Interviewer: The target is a YARHG domain-containing protein from Butyrivibrio, possibly just one domain of it, and the binder is a nanobody.

Target sequence: MTEADLMWLSAQELTYARNEIYARHGFIFKSDELNEYFGSKSWYYPNPEFDGTLYGIEKSNALFIKDYQEKYNLQYKPN

Starting nanobody: QVQLVESGGGLVQPGGSLRLSCAASGFTINFYAMGWYRQAPGKQRELVARFEPPDDEDYADSVKGRFTISGDNAKNTVYLQMNSLKPEDTAVYYCNAEGPLRRSGGRYENYWGQGTQVTVSS

Structure prediction before any mutation:
Amino acid sequence: MTEADLMWLSAQELTYARNEIYARHGFIFKSDELNEYFGSKSWYYPNPEFDGTLYGIEKSNALFIKDYQEKYNLQYKPN
Amino acid sequence: QVQLVESGGGLVQPGGSLRLSCAASGFTINFYAMGWYRQAPGKQRELVARFEPPDDEDYADSVKGRFTISGDNAKNTVYLQMNSLKPEDTAVYYCNAEGPLRRSGGRYENYWGQGTQVTVSS
Repeated sequence: MTEADLMWLSAQELTYARNEIYARHGFIFKSDELNEYFGSKSWYYPNPEFDGTLYGIEKSNALFIKDYQEKYNLQYKPN
Repeated sequence: QVQLVESGGGLVQPGGSLRLSCAASGFTINFYAMGWYRQAPGKQRELVARFEPPDDEDYADSVKGRFTISGDNAKNTVYLQMNSLKPEDTAVYYCNAEGPLRRSGGRYENYWGQGTQVTVSS
């Protein structure tokens, strides 16, 4: 993943892209906004056992997006 | 029975570092918002750092760049790494747990530790 992959995304789109990594493992969010967004996806399957721990490339990608958001002041706090 | 036990406080000179630990029992930290608050004598308790799963970190402006919250799910322990300490960081530091953060989880609770003293002085 590079900055070129992210440079056209808004703060909200970056937050959604980052949280999709967790959502694809079935992470159950506190945020009503994220639950509505991911809850509508046919690929989202809630997994109460998933604690949010990522490994390998998924961990690297989530951290890259988070660091990019911090570097460019592109934080978005979902409801 | 829920318990939060802080440790790692002490006396340190300005510019020094400390790492606080908060060992949790009775729940798993990875489903709670975990935080560090501090209270100096005669002042209100204030947020220092908060972590909301899966990866949201929030810091008071006065500590940004100097303090880092982190967790070790295997040890059920949350840390606060405090670098470049200043006299104004002197306070009792409290661990906080708020949750569980699952939408269909049990009763929502807010737990506090007893605190650990941090003193930054020459």

What does the site look like?

Designer: The target's helices contribute R18, Y22, D32, N35 and K66, among others. Its loops supply F27 to K30, P48 to G52, and K77, so aromatic rings lie among charges of both signs. Nanobody numbering is sequential, following no antibody scheme. Every structure and outcome here is computed, and none is measured.

Interviewer: Which way does S104A, in the binder's CDR3, shift predicted affinity?

Designer: Neither way; it is likely unchanged. Neither serine nor alanine makes a lasting contact with the target, so the hydroxyl seems to add nothing. The starting sequence remains the working design.

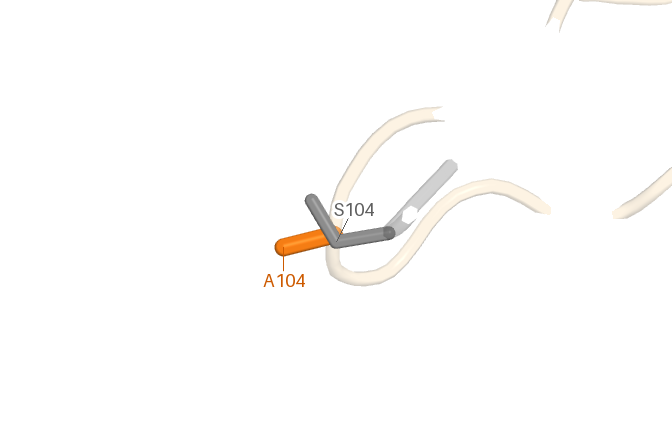
S104A, with no target residue near enough to draw; close-ups show the old side chain gray, the new one orange and target residues blue. Here and below, any dashes link polar atoms that lie close in one sampled model; the text goes by what most predictions agree on, which may be fewer bonds.

Interviewer: Is F31V, in CDR1, worth making?

Designer: Probably not; binding is predicted to fall. The binder's F31 lies against the target's F50 and D51. With valine, the complex cannot be placed reliably, perhaps because the short side chain cannot cover that surface.

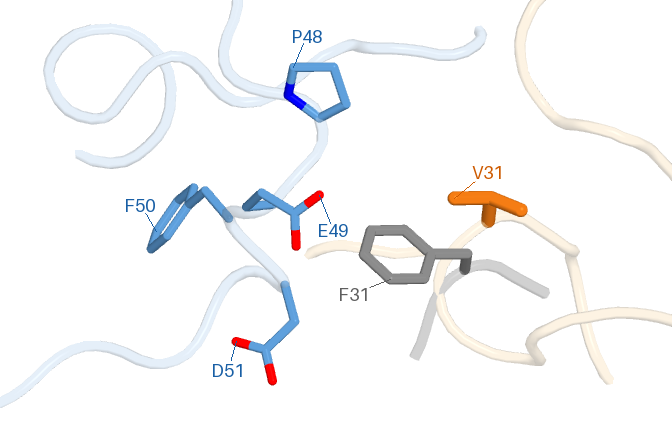
F31V beside target residues P48, E49, F50 and D51.

Interviewer: What's the binding verdict on F31T?

Designer: Unfavorable: weaker binding is expected, again without a trustworthy pose. Threonine is about valine's size, and its hydroxyl apparently cannot substitute for the ring's contact with the target's F50. F31 stays.

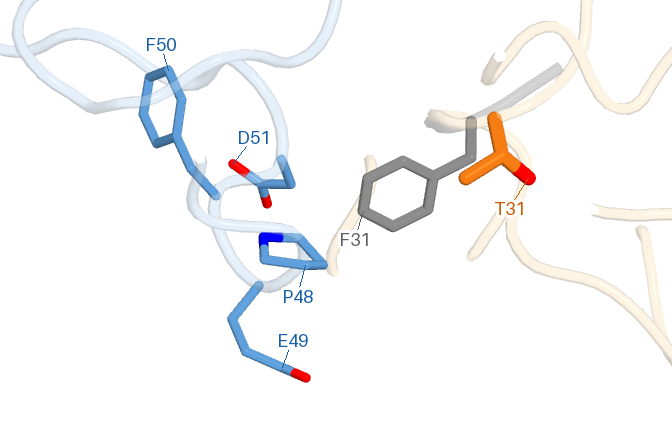
F31T beside target residues P48, E49, F50 and D51.

Interviewer: Where does N30R, next door, send affinity?

Designer: Downward, by prediction. The binder's N30 rests against the target's D51 and hydrogen-bonds to it. Arginine might seem a natural partner for aspartate, but no dependable pose emerges. The short amide may simply fit better, and N30 stays.

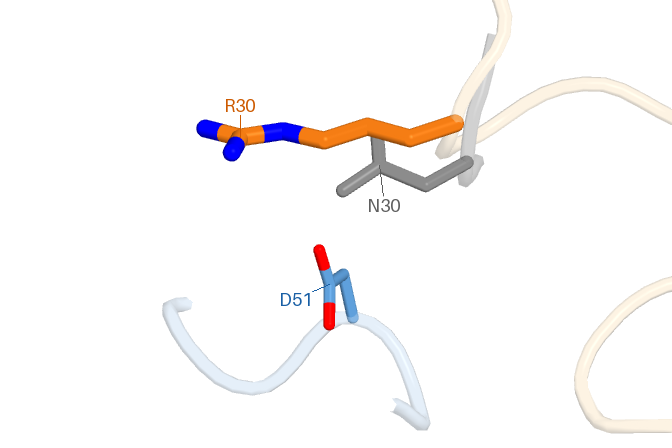
N30R beside target residue D51.

Interviewer: Would P54L, in CDR2, pay off?

Designer: Probably not; a large loss of binding is predicted, and the binding mode becomes uncertain. The binder's P54 nestles against the target's Y22 and F27. Proline stacks well on aromatic rings and restrains the backbone, and leucine may sacrifice both advantages.

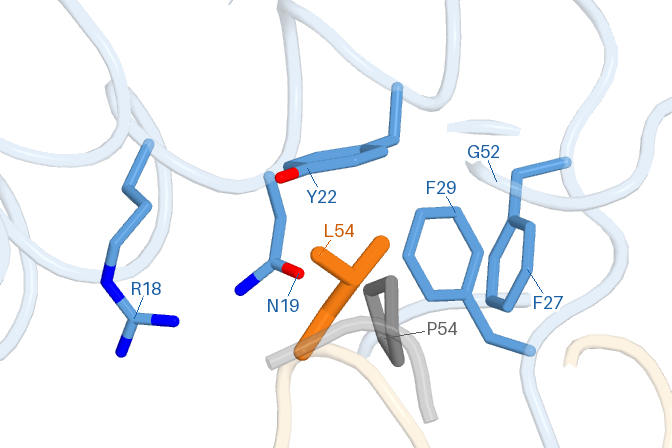
P54L near target residues R18, Y22, F27 and F29.

Interviewer: What's the verdict on A33E, in CDR1?

Designer: Favorable: much stronger predicted binding. Alanine has no regular partner, whereas glutamate reaches the target's K30, lies along it and forms a salt bridge. That lysine starts out close to the binder's R50, another positive charge, so an acid plausibly eases the repulsion too. A33E enters the working design.

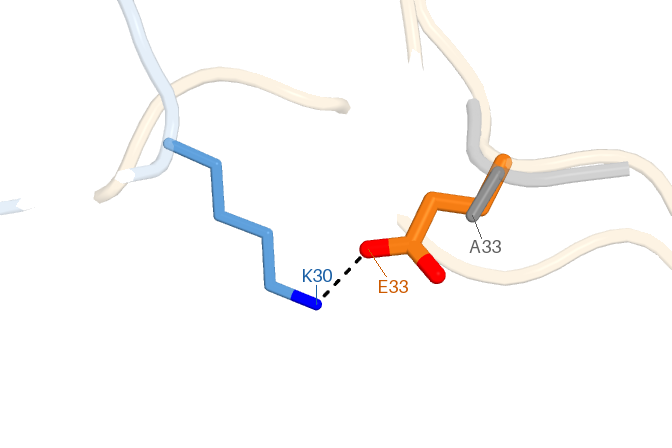
A33E beside target residue K30.

Interviewer: In which direction does P53R, in CDR2, move affinity?

Designer: Upward; it likely rises. Proline only grazes the target's F27. Arginine lies against that ring and hydrogen-bonds to the backbone of the target's D51, a job suited to a long chain with a polar tip. The binder's D56 also gains a salt bridge to the target's R18, although the R50 and K30 charges are close again. The working design now carries A33E+P53R.

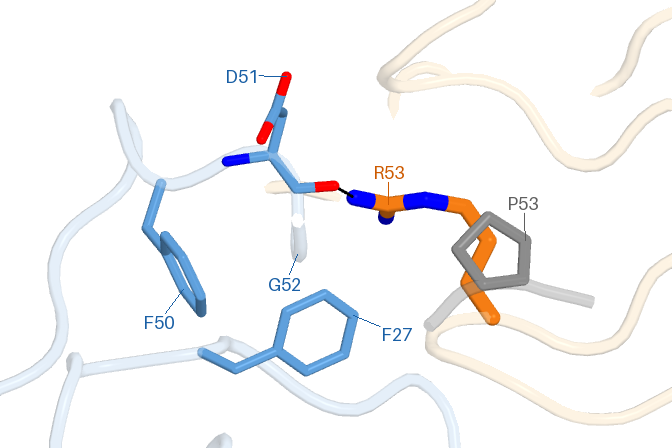
P53R near target residues F27, F50, D51 and G52.

Interviewer: Is F31I worthwhile on that background?

Designer: Probably not; binding is predicted to weaken. Phenylalanine now spans the target's E49, F50 and D51, while isoleucine keeps only D51. Together with valine and threonine, this suggests that a broad ring matters more than hydrophobicity alone.

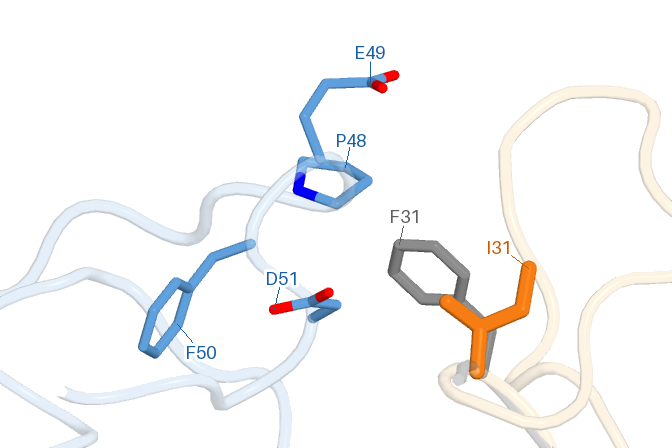
F31I beside target residues P48, E49, F50 and D51.

Interviewer: How is R53Y judged?

Designer: Unfavorably: much weaker binding is expected. Tyrosine only brushes the target's F27 and loses the hydrogen bond to the D51 backbone. At the target's K30, the binder's E33 gains contact and L101 loses it. A rigid ring apparently cannot follow arginine's path, so R53 stays.

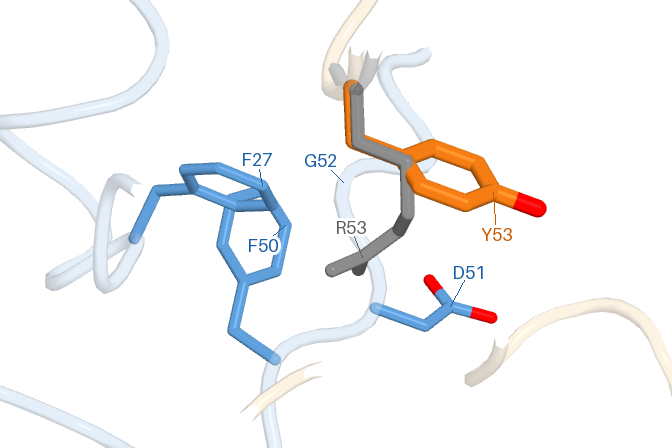
R53Y near target residues F27, F50, D51 and G52.

Interviewer: Which way does E33W take affinity?

Designer: Downward; it likely drops. In the current model, E33 has no persistent contact, while tryptophan lies against the target's K30 and the binder's E98 gains a salt bridge to that lysine. However, the binder's E52 loses its bridge to the target's K77. That loss, or the missing negative charge, may outweigh the gains. E33 stays.

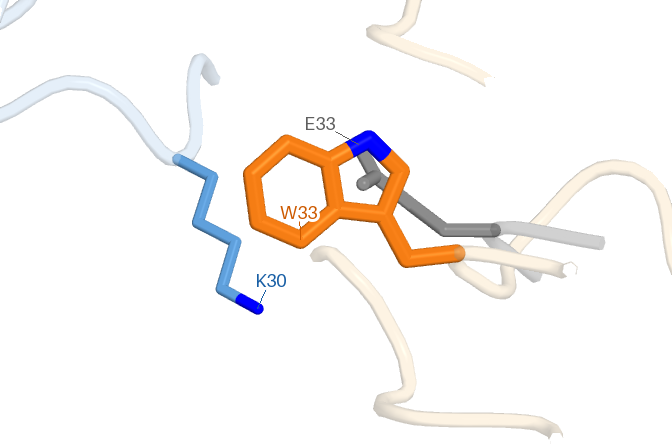
E33W beside target residue K30.

Interviewer: Is L101T, in CDR3, worth having?

Designer: Probably, yes; a gain in binding is predicted. Leucine presses against the target's K30, while threonine only skims I28, F29 and K30. The binder's E98 gains a salt bridge to K30, so a more polar neighbor may favor that pairing. L101T joins the working design.

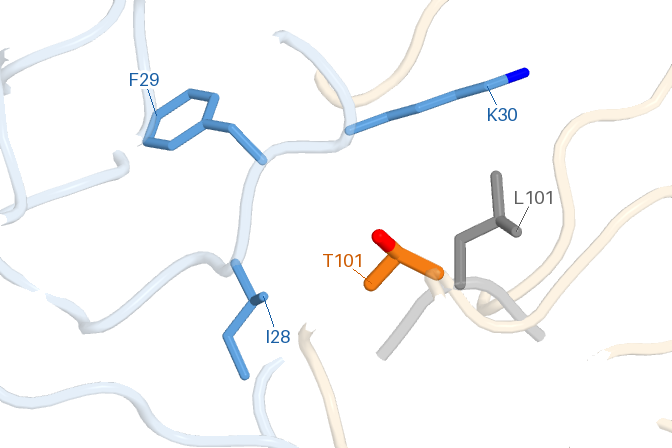
L101T near target residues I28, F29 and K30.

Interviewer: What's the verdict on E57Q, in CDR2?

Designer: Unfavorable: far weaker predicted binding. The binder's E57 forms a salt bridge with the target's K66 and a backbone hydrogen bond with K77. Glutamine manages only a backbone hydrogen bond with K66, and the binder's D56 switches its salt bridge from K77 to K66. The shape hardly changes, which points to the charge. E57 stays.

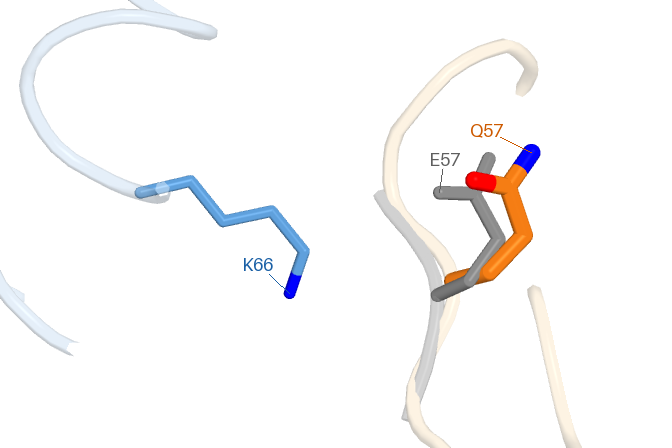
E57Q beside target residue K66, with the old binder laid onto the new pose.

Interviewer: Does T101H shift affinity up or down?

Designer: Neither; no real change is predicted. Histidine replaces threonine's light contacts by leaning on the target's K30, as leucine did. Since both polar residues fare better than leucine, polarity may count more than close contact here. The working design keeps threonine.

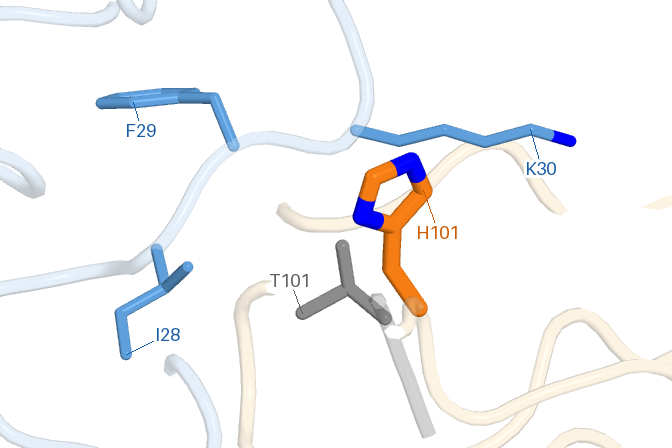
T101H near target residues I28, F29 and K30.

Interviewer: Is there anything to gain from R53T?

Designer: Probably not; binding is predicted to fall sharply, and no reliable complex emerges. Threonine is presumably too short to both cover the target's F27 and reach the D51 backbone.

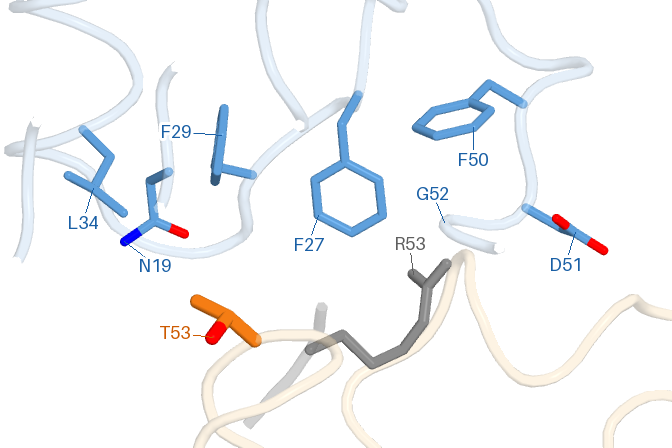
R53T near target residues including F27, F29, F50 and D51.

Interviewer: And the verdict on D55Y, in CDR2?

Designer: Unfavorable: much weaker binding is expected, with the pose left unresolved. The binder's D55 sits against the target's R18 and Y22, forming a salt bridge with the first and a hydrogen bond with the second, plus a backbone hydrogen bond with K66. Bulky, neutral tyrosine probably disrupts that network.

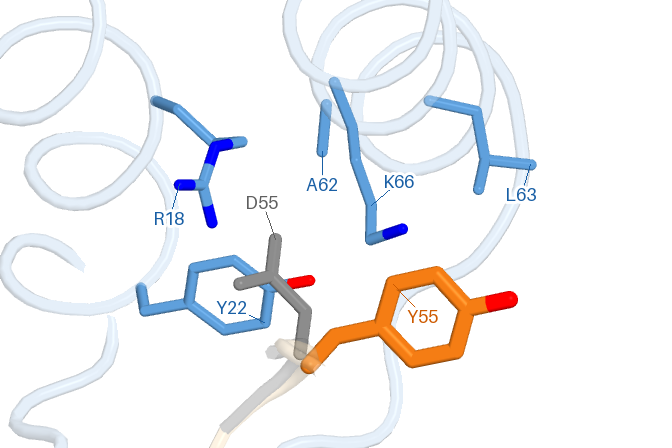
D55Y near target residues R18, Y22, A62, L63 and K66.

Interviewer: Where does R53N move affinity?

Designer: Steeply downward, according to the prediction, and the binder has no convincing placement. Asparagine can donate hydrogen bonds, but lacks arginine's length and charge. Polarity alone seems insufficient between the target's F27 and D51.

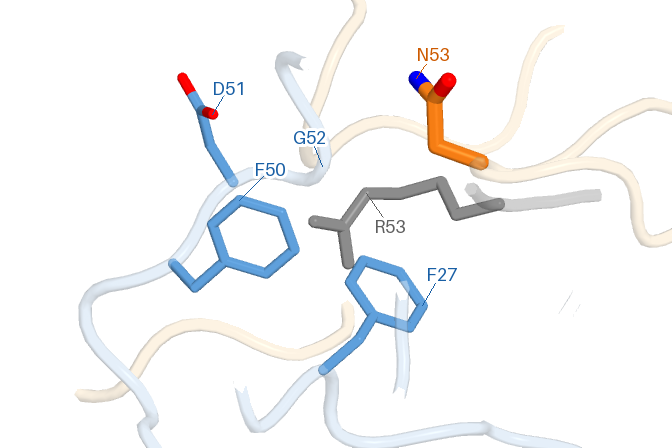
R53N near target residues F27, F50, D51 and G52.

Interviewer: Is R53P, restoring the original residue, worth it?

Designer: Probably not; a large drop in binding is predicted. Proline again only grazes the target's F27, without the hydrogen bond to D51. The binder's F31 loses the target's E49, and D56 loses its bridge to R18. There are compensations: the binder's E33 bridges to K30, R102 meets I28, and R50 no longer crowds K30. They apparently fall short, and R53 stays.

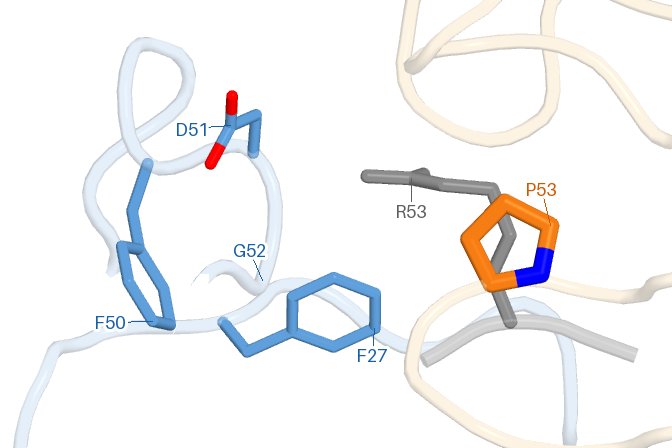
R53P near target residues F27, F50, D51 and G52.

Interviewer: How does E57V come out?

Designer: Unfavorably: far weaker predicted binding. Valine makes only glancing contact with the target's K66, and the pose shifts. The binder's F31 leaves F50, and P54 leaves Y22. Its R53 trades the D51 hydrogen bond for one to N19, close to the target's like-charged R18, while E33 gains a bridge to K30. As with glutamine, removing the charge seems to unsettle other contacts.

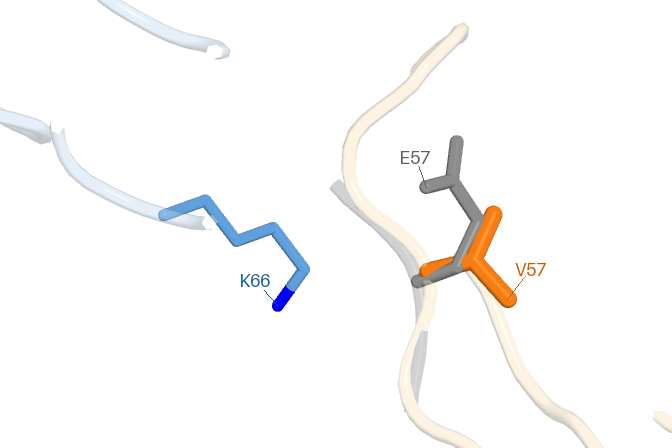
E57V beside target residue K66, with the old binder laid onto the new pose.

Interviewer: Which way does E52I, in CDR2, push affinity?

Designer: Downward; it likely drops a long way. The binder's E52 forms a salt bridge with the target's K77, which isoleucine cannot do. The complex no longer has a credible pose, so the missing charge is only a plausible explanation. E52 stays.

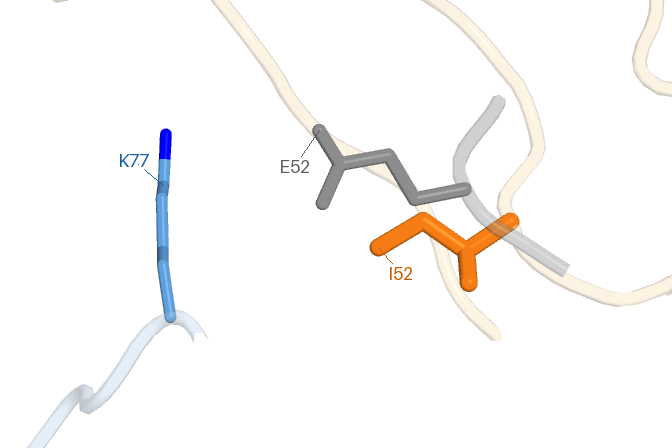
E52I beside target residue K77.

Interviewer: Which design is best overall?

Designer: The one carrying A33E+P53R+L101T. It is predicted to bind much more strongly than the starting nanobody, with a confidently modelled interface.

Final sequence: QVQLVESGGGLVQPGGSLRLSCAASGFTINFYEMGWYRQAPGKQRELVARFERPDDEDYADSVKGRFTISGDNAKNTVYLQMNSLKPEDTAVYYCNAEGPTRRSGGRYENYWGQGTQVTVSS

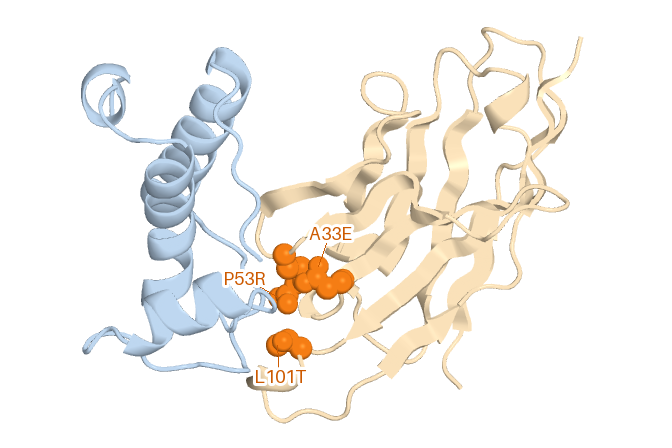
The whole final complex, with the target pale blue, the binder pale orange and side chains that differ from the start as orange spheres.

Interviewer: So what does this target want from a binder?

Designer: The predictions favor an acidic CDR2 facing the target's positive charges: E52 at K77, D55 at R18 and Y22, and E57 at K66. D56 also bridges to R18 and K77, though it is never varied. Within that loop, they favor arginine at 53, reaching across the target's F27 to the D51 backbone, and proline at 54 against Y22, F27 and F29.

In CDR1, they favor asparagine at 30 for the target's D51 and phenylalanine at 31 along E49 to D51. Around the target's K30, they favor acidic and polar company: glutamate at 33, threonine or histidine at 101, and the existing E98, which holds the salt bridge in the final model. The binder's R103 adds contacts with the target's K30 backbone, D32 and N35, but is untested, while 104 accepts serine or alanine.

The predictions argue against neutral replacements at 52, 55 or 57, smaller side chains at 31, shorter or aromatic ones at 53, and extra bulk at 30 or 54.